Mutational analysis of a minibinder against a 4Fe-4S Wbl-type domain-containing protein

Target sequence: MPKHEWKDDALCLDYDTNLFFEKYEDDELLRPAIDKLCSMCPVSKMCFAVGVSQKEWGVWGGVYLEAGQLSKEFSKHKSKSDWANTWQRLTTEQ

Starting minibinder: DVSFFNSPVFNNPDEIKEILSVFLQMAEFFLDQHGDEDDADDADIAEATESLNRLKAKLDSSDPMSIEELKEIFSSIDELMNRLIQ

Co-folded model of the target and the binder:
């Protein structure tokens, strides 16, 4: 692994971690803002992969995970276009 | 499109298998929540559901899978999802 950590490029480093977990769960109005932030993140694919592999909770790569699995409850707010953007970001370079 | 696998950290088949399982969960959830929003008829939905179930069975198998087999599964999931999104 190169010495450069993928986390160094993550946009969420500048924000309170609770926005991606507890506050995301509690505040429906926050969810679109956090999703948009993650949609702009240059390391979304790595973030998602780590969240799944480490069985994490909270928003990882723009997807809310429960022990590394898709959360149905915290995914219901996403529109069709939200899913299209999320899918493309996680599966392609462009 | 297999650009996902070009990352240097995505070389462990067991981790890739777990990630593909979550991609499949996302496609299943999308079909459940949005599958009929695009003028999709019952046959298209049934075909998508059957395809998802076949892919899920392959990923749930305990059989070892090569990177090439995992890339094929990813391509199948991606093709399915892109049809549903359109």
């Amino acid at each position: 692994m190169p010495k450069h950590e993928w986390k160094d490029d993550a946009l969420c480093l500048d924000y309170d971690t609770n926005l991606f977990f507890e506050k995301y769960e509690d505040d429906e109005l926050l969810r679109p803002a956090i999703d948009k932030l993650c949609s702009m993140c240059p390391v979304s694919k790595m973030c998602f992969a780590v969240g799944v592999s480490q069985k994490e909770w909270g928003v990882w790569g723009g997807v809310y995970l429960e022990a590394g699995q898709l959360s149905k409850e915290f995914s219901k707010h996403k529109s069709k276009s939200d899913w299209a953007n999320t899918w493309q970001r996680l599966t392609t370079e462009q | 499109d297999v650009s996902f696998f070009n990352s240097p950290v995505f070389n462990n088949p067991d981790e890739i298998k777990e990630i593909l399982s979550v991609f499949l969960q996302m496609a299943e959830f999308f079909l459940d929540q949005h599958g009929d929003e695009d003028d999709a008829d019952d046959a298209d939905i049934a075909e998508a559901t059957e395809s998802l179930n076949r892919l899920k069975a392959k990923l749930d198998s305990s059989d070892p899978m090569s990177i090439e087999e995992l890339k094929e599964i990813f391509s199948s999931i991606d093709e399915l999802m892109n049809r549903l999104i359109q």

The site comprised two helical stretches of the target, around F48 and W87, and the loop residues between them. The 86-residue binder met it through its N-terminal loop and its first and third helices. None of these binders was made or assayed; all structures and effects on binding are computed. Each design was built from, and compared with, the best design so far.

1. E15→M + E37→K + D38→R left predicted affinity about the same. Binder M15 lay against target S53 as the glutamate had. The salt bridge from binder position 38 to target K80 disappeared, which suggests that it was dispensable.

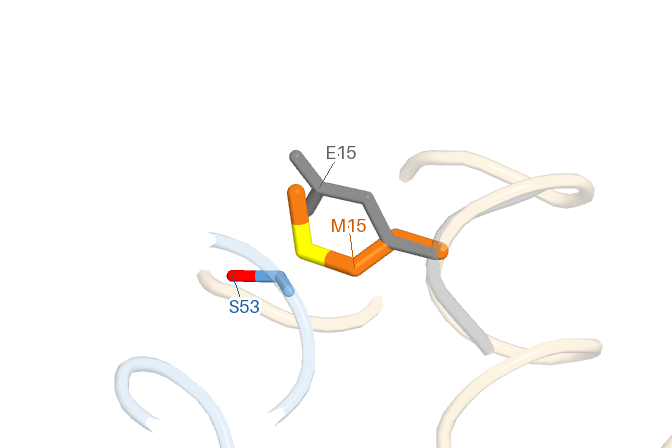
E15→M beside target S53, with the old side chain in gray, the new one in orange and target residues in blue. Dashes in these pictures mark polar contacts in a single prediction; the text counts only contacts that most of the models share.

2. With V9→Y + H34→D + D38→V, the modelled interaction got weaker. Binder Y9 still touched target M46, but positions 34 and 38 both lost contact. Since the salt bridge had seemed dispensable, the likelier cost was the histidine, which had hydrogen-bonded to the target's K78 backbone and rested against S79 and K80.

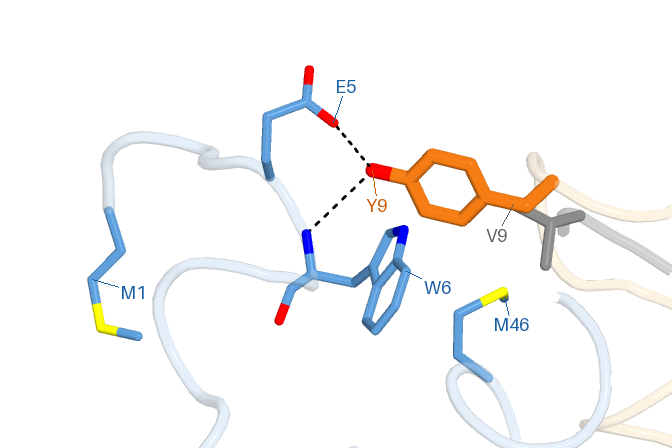
V9→Y with target M1, E5, W6 and M46.

3. D1→H + D78→F + M81→Q made the modelled interface deteriorate. Binder F78 reached target T91 but could not accept the hydrogen bond from target W87, and Q81 put a polar amide against that tryptophan. Binder F23 also left W87, so disruption around this ring may explain the result.

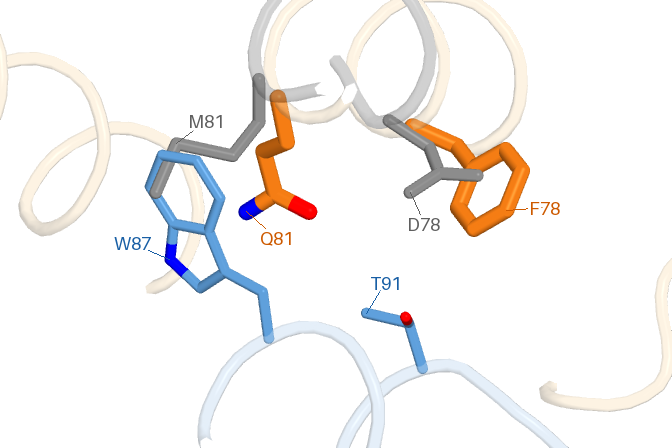
D78→F + M81→Q with target W87 and T91.

4. F29→L + F30→Y + D38→E was about as likely to bind, by the model. Binder L29 kept target L70, K72 and W83 but let go of S75 and K76, while Y30 preserved the contacts with target K80 and W83. New hydrogen bonds from binder Q33, and a salt bridge to K80 now made by binder E37, may have compensated.

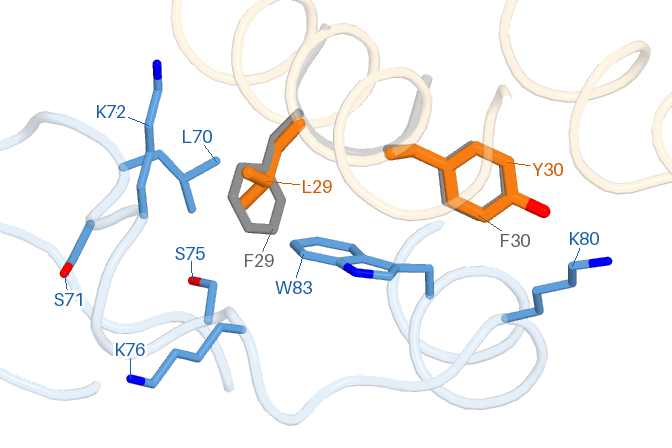
F29→L + F30→Y with target L70, K72, S75, K76, K80 and W83.

5. Predicted affinity decreased with V9→A + F30→E + F74→K. Binder E30 only grazed target K80 and W83, which the aromatic ring had covered, and neighbouring H34 lost its contacts. These losses probably outweighed a new hydrogen bond from binder K74 to the target's T91 backbone.

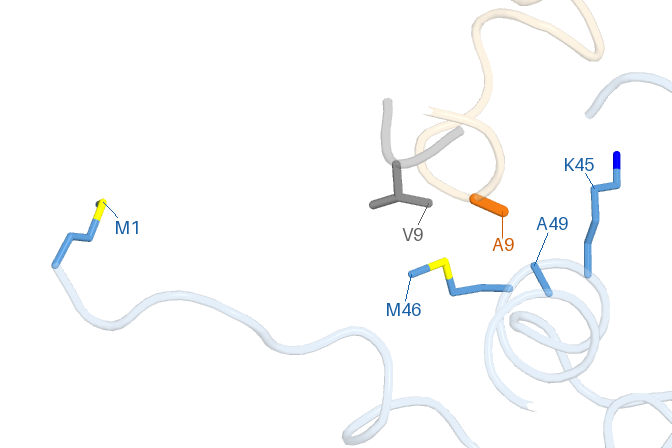
V9→A with target M1, K45, M46 and A49.

6. I19→L + F29→Y + N82→H produced no clear change in the modelled interaction. Binder L19 stayed on target V52 and exchanged A49 for F48. Binder Y29 added hydrogen bonds to the target backbone at S75 and K76, and H82 added one to target Q88, without net benefit.

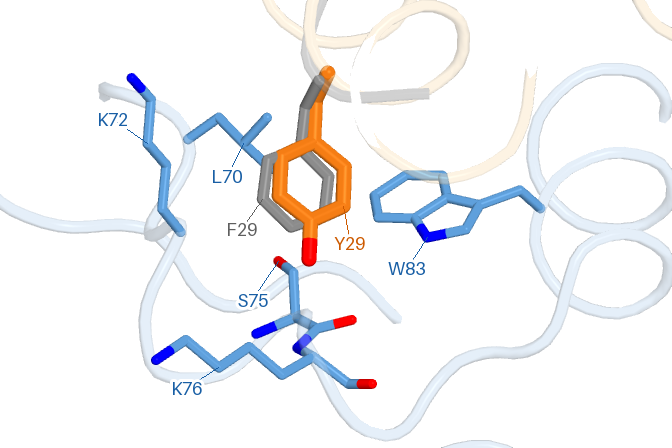
F29→Y with target L70, K72, S75, K76 and W83.

7. I19→A + D78→Q + I85→Q was less likely to bind, by the model. Binder A19 scarcely reached target V52, Q78 lost the hydrogen bond to target W87, and Q85 retained only target A84. Each mutation removed an interaction, so the cost could not be assigned to one.

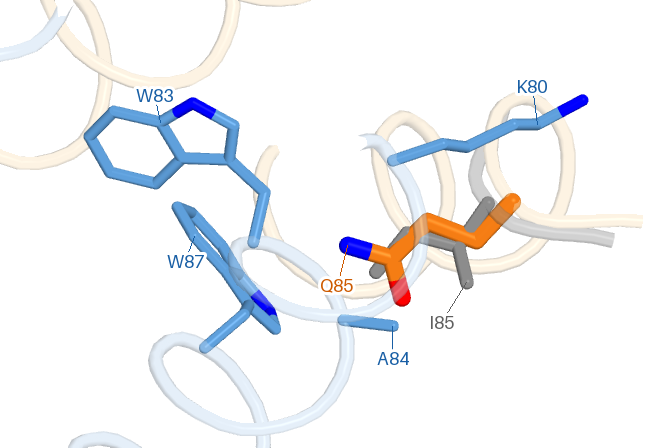
I85→Q with target K80, W83, A84 and W87.

8. After F10→I + M26→W + H34→D, the modelled interface deteriorated. Binder W26 extended to target V63, T86 and L90, but binder F23 and F29 each lost contacts, as though the large ring had crowded them. Binder D34 formed a salt bridge with target K80 at the expense of the histidine's backbone hydrogen bond.

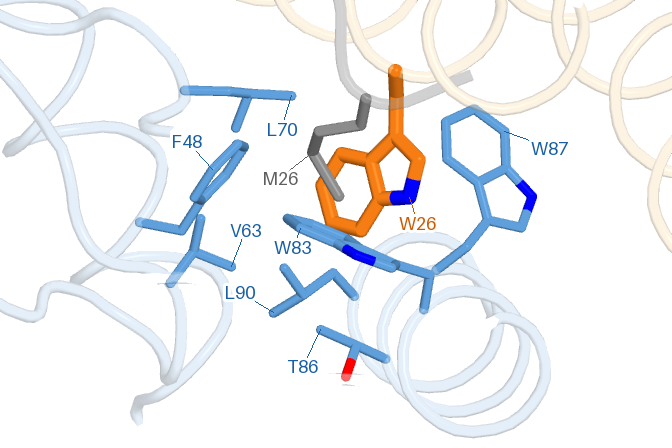
M26→W with target F48, V63, L70, W83, W87 and L90.

9. S7→L + V9→L + F23→L increased predicted affinity and became the best design so far. Binder L7 joined position 9 on target M46, which the serine had hardly touched. The smaller L23 kept target F48 and W87 but released L90 and T91, while binder F4 settled against target F48, A49 and L90. Fuller hydrophobic packing by the N-terminal loop plausibly explained the gain, although no mutation was isolated.

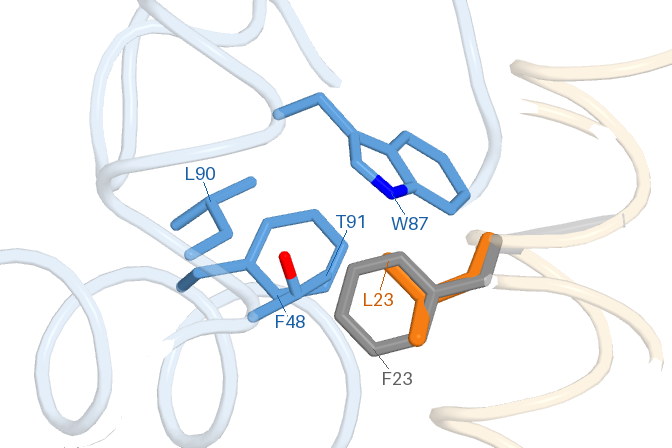
F23→L with target F48, W87, L90 and T91.

10. The modelled interaction got weaker with M26→Q + H34→W + L84→M. Binder Q26 lost target F48 and V63 and brought a polar group into a hydrophobic pocket. Binder W34 gained target W83 but gave up the hydrogen bond to the target's K78 backbone. Either change could have been responsible.

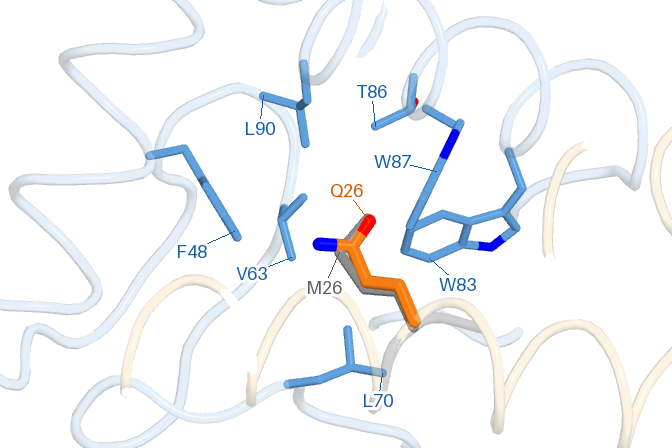
M26→Q with target F48, V63, L70, W83 and W87.

11. D1→Y + L23→R + F30→I decreased predicted affinity sharply. Binder R23 hydrogen-bonded to target T91 and the L90 backbone, but its charge lay beside target F48 and W87, where shedding water would probably be costly. Binder I30 kept target W83 but lost K80.

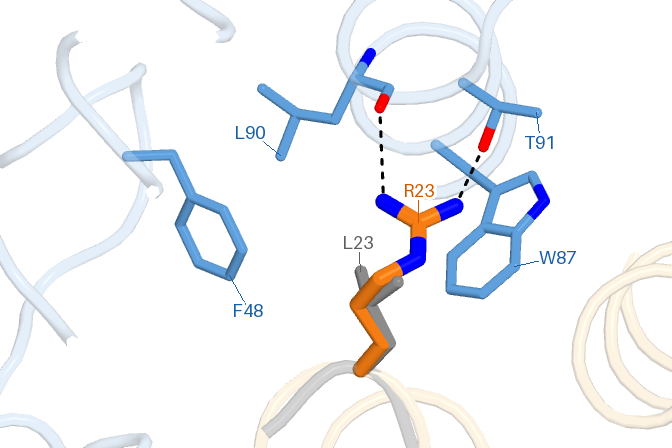
L23→R with target F48, W87, L90 and T91.

12. With D1→S + V2→P + V22→T, the modelled interface improved, and this became the best design so far. Binder T22, similar in shape to valine, stayed against target F48 and V52 while adding a hydrogen bond to the target's G68 backbone. Binder S1 formed a backbone hydrogen bond with target Q94, and P2 kept the one to target K45. Removing an acid near target E93 may also have helped.

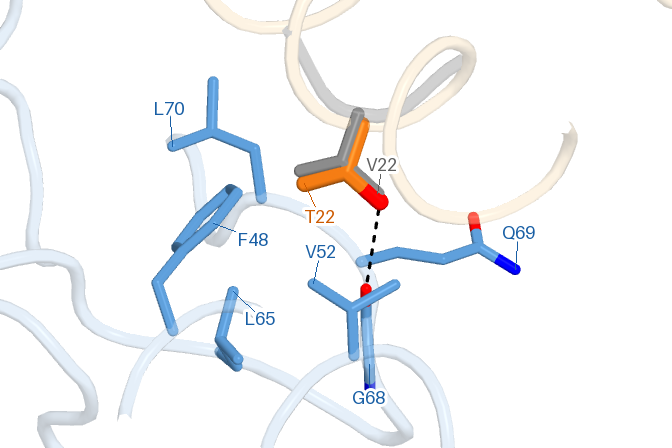
V22→T with target F48, V52, L65, G68 and L70.

13. S3→P + F10→L + I19→V left the modelled interaction essentially unchanged. Binder L10 held target A49 but lost M46, V50 and S53, while V19 kept the isoleucine's contacts. Binder P3 moved onto target K45 and T91, and the N-terminus traded its hydrogen bonds to target Q94 and K45 for one to E93, suggesting an adaptable loop.

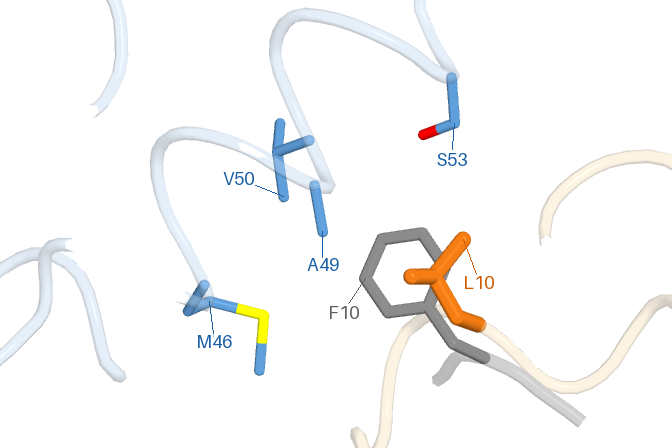
F10→L with target M46, A49, V50 and S53.

14. E68→A + D78→A + I85→A was much less likely to bind, by the model. Binder position 68 had no stable target contact before or after. Binder A78 lost the hydrogen bond to target W87, and A85 offered less surface to target A84 and W87. A looser hold on the tryptophan was the probable cause.

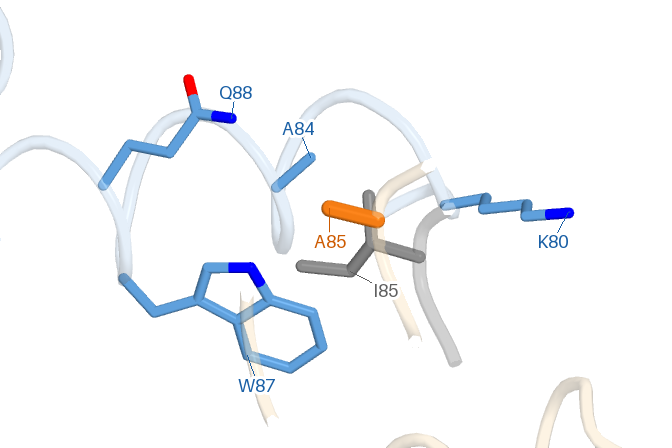
I85→A with target K80, A84, W87 and Q88.

15. M26→W + H34→Q + F74→N made the modelled interaction far weaker. Binder W26 again reached target T86 and L90, this time losing L70, and binder F29 again left target S75 and K76. Binder Q34 merely brushed target K80, and N74 lost target T91. The broader reach of tryptophan apparently could not offset these losses.

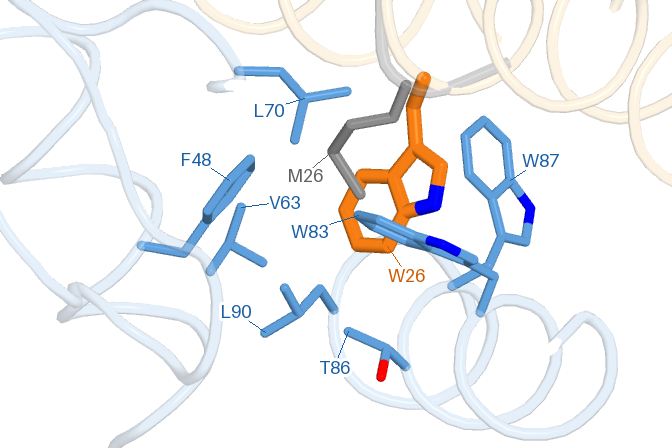
M26→W with target F48, V63, L70, W83, T86, W87 and L90.

16. Predicted affinity decreased with S1→F + E15→D + Q25→K. Binder F1 lost the backbone bond to target Q94, while D15 touched target S53. Binder K25 shifted to target Q69, abandoning both the packing and the backbone hydrogen bond at target L70. Given the N-terminus's earlier tolerance, this was perhaps the greater loss.

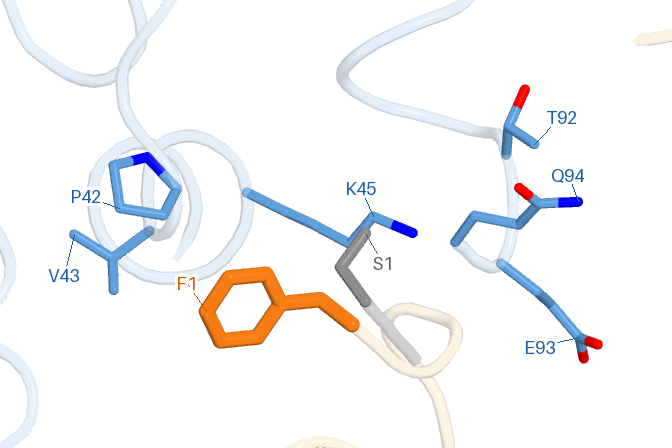
S1→F with target P42, K45, T92, E93 and Q94.

17. For F74→Q + M81→L + L84→M, the modelled interface deteriorated. Binder L81 and M84 both lay against target W87, but Q74 left target T91, and the binder's first three residues lost their contacts. The phenylalanine may have supported both the third helix and the N-terminus at this edge of the site.

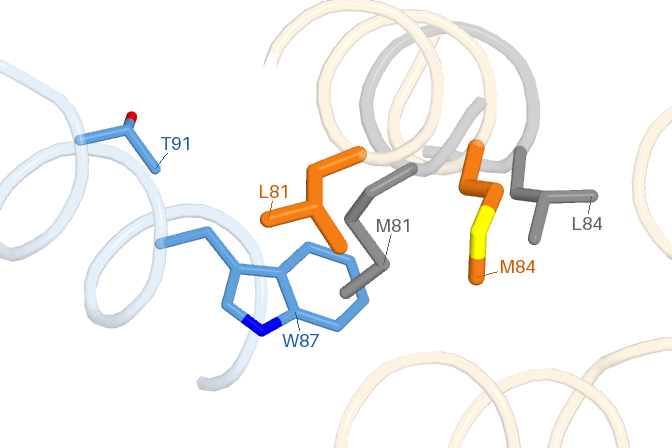
M81→L + L84→M with target W87 and T91.

Design 12 was the best overall, with a confidently predicted interface and higher predicted affinity than the start. It carried D1→S + V2→P + S7→L + V9→L + V22→T + F23→L.

Final sequence: SPSFFNLPLFNNPDEIKEILSTLLQMAEFFLDQHGDEDDADDADIAEATESLNRLKAKLDSSDPMSIEELKEIFSSIDELMNRLIQ

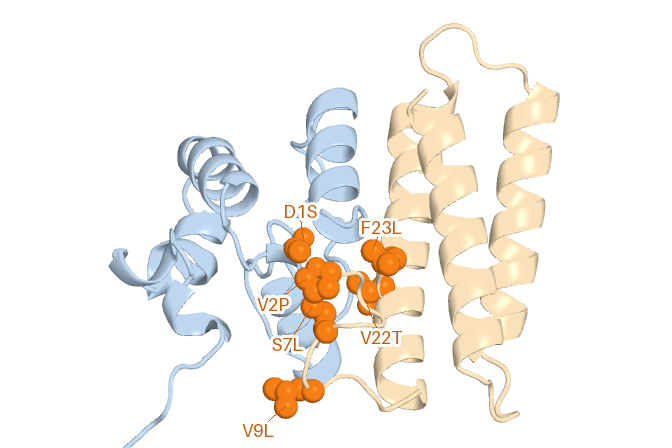
The final complex, with the target in pale blue, the binder in pale orange and side chains that differ from the start as orange spheres.

Because mutations always came in groups, the preferences of single positions are inferences. The predictions favor a hydrophobic core against target F48, L70, W83 and W87, supplied by leucine at binder position 23, methionine at 26 and an aromatic ring at 30, with phenylalanine, tyrosine or leucine at 29. They also favor binder F4, L7 and L9 over the target's M46–A49 patch, an aliphatic residue larger than alanine at 19, and F74 against target T91. Around target W87, they favor binder D78 as a hydrogen-bond acceptor, supported by nonpolar M81 and I85. At the rim, binder T22, Q25 and H34 suit the target backbone at G68, L70 and K78, whereas the D38 salt bridge appears optional. The changes to avoid, by these predictions, are charge at binder positions 23 or 30, tryptophan or glutamine at 26, polar residues at 74, and any replacement of H34 or D78 that gives up its hydrogen bond.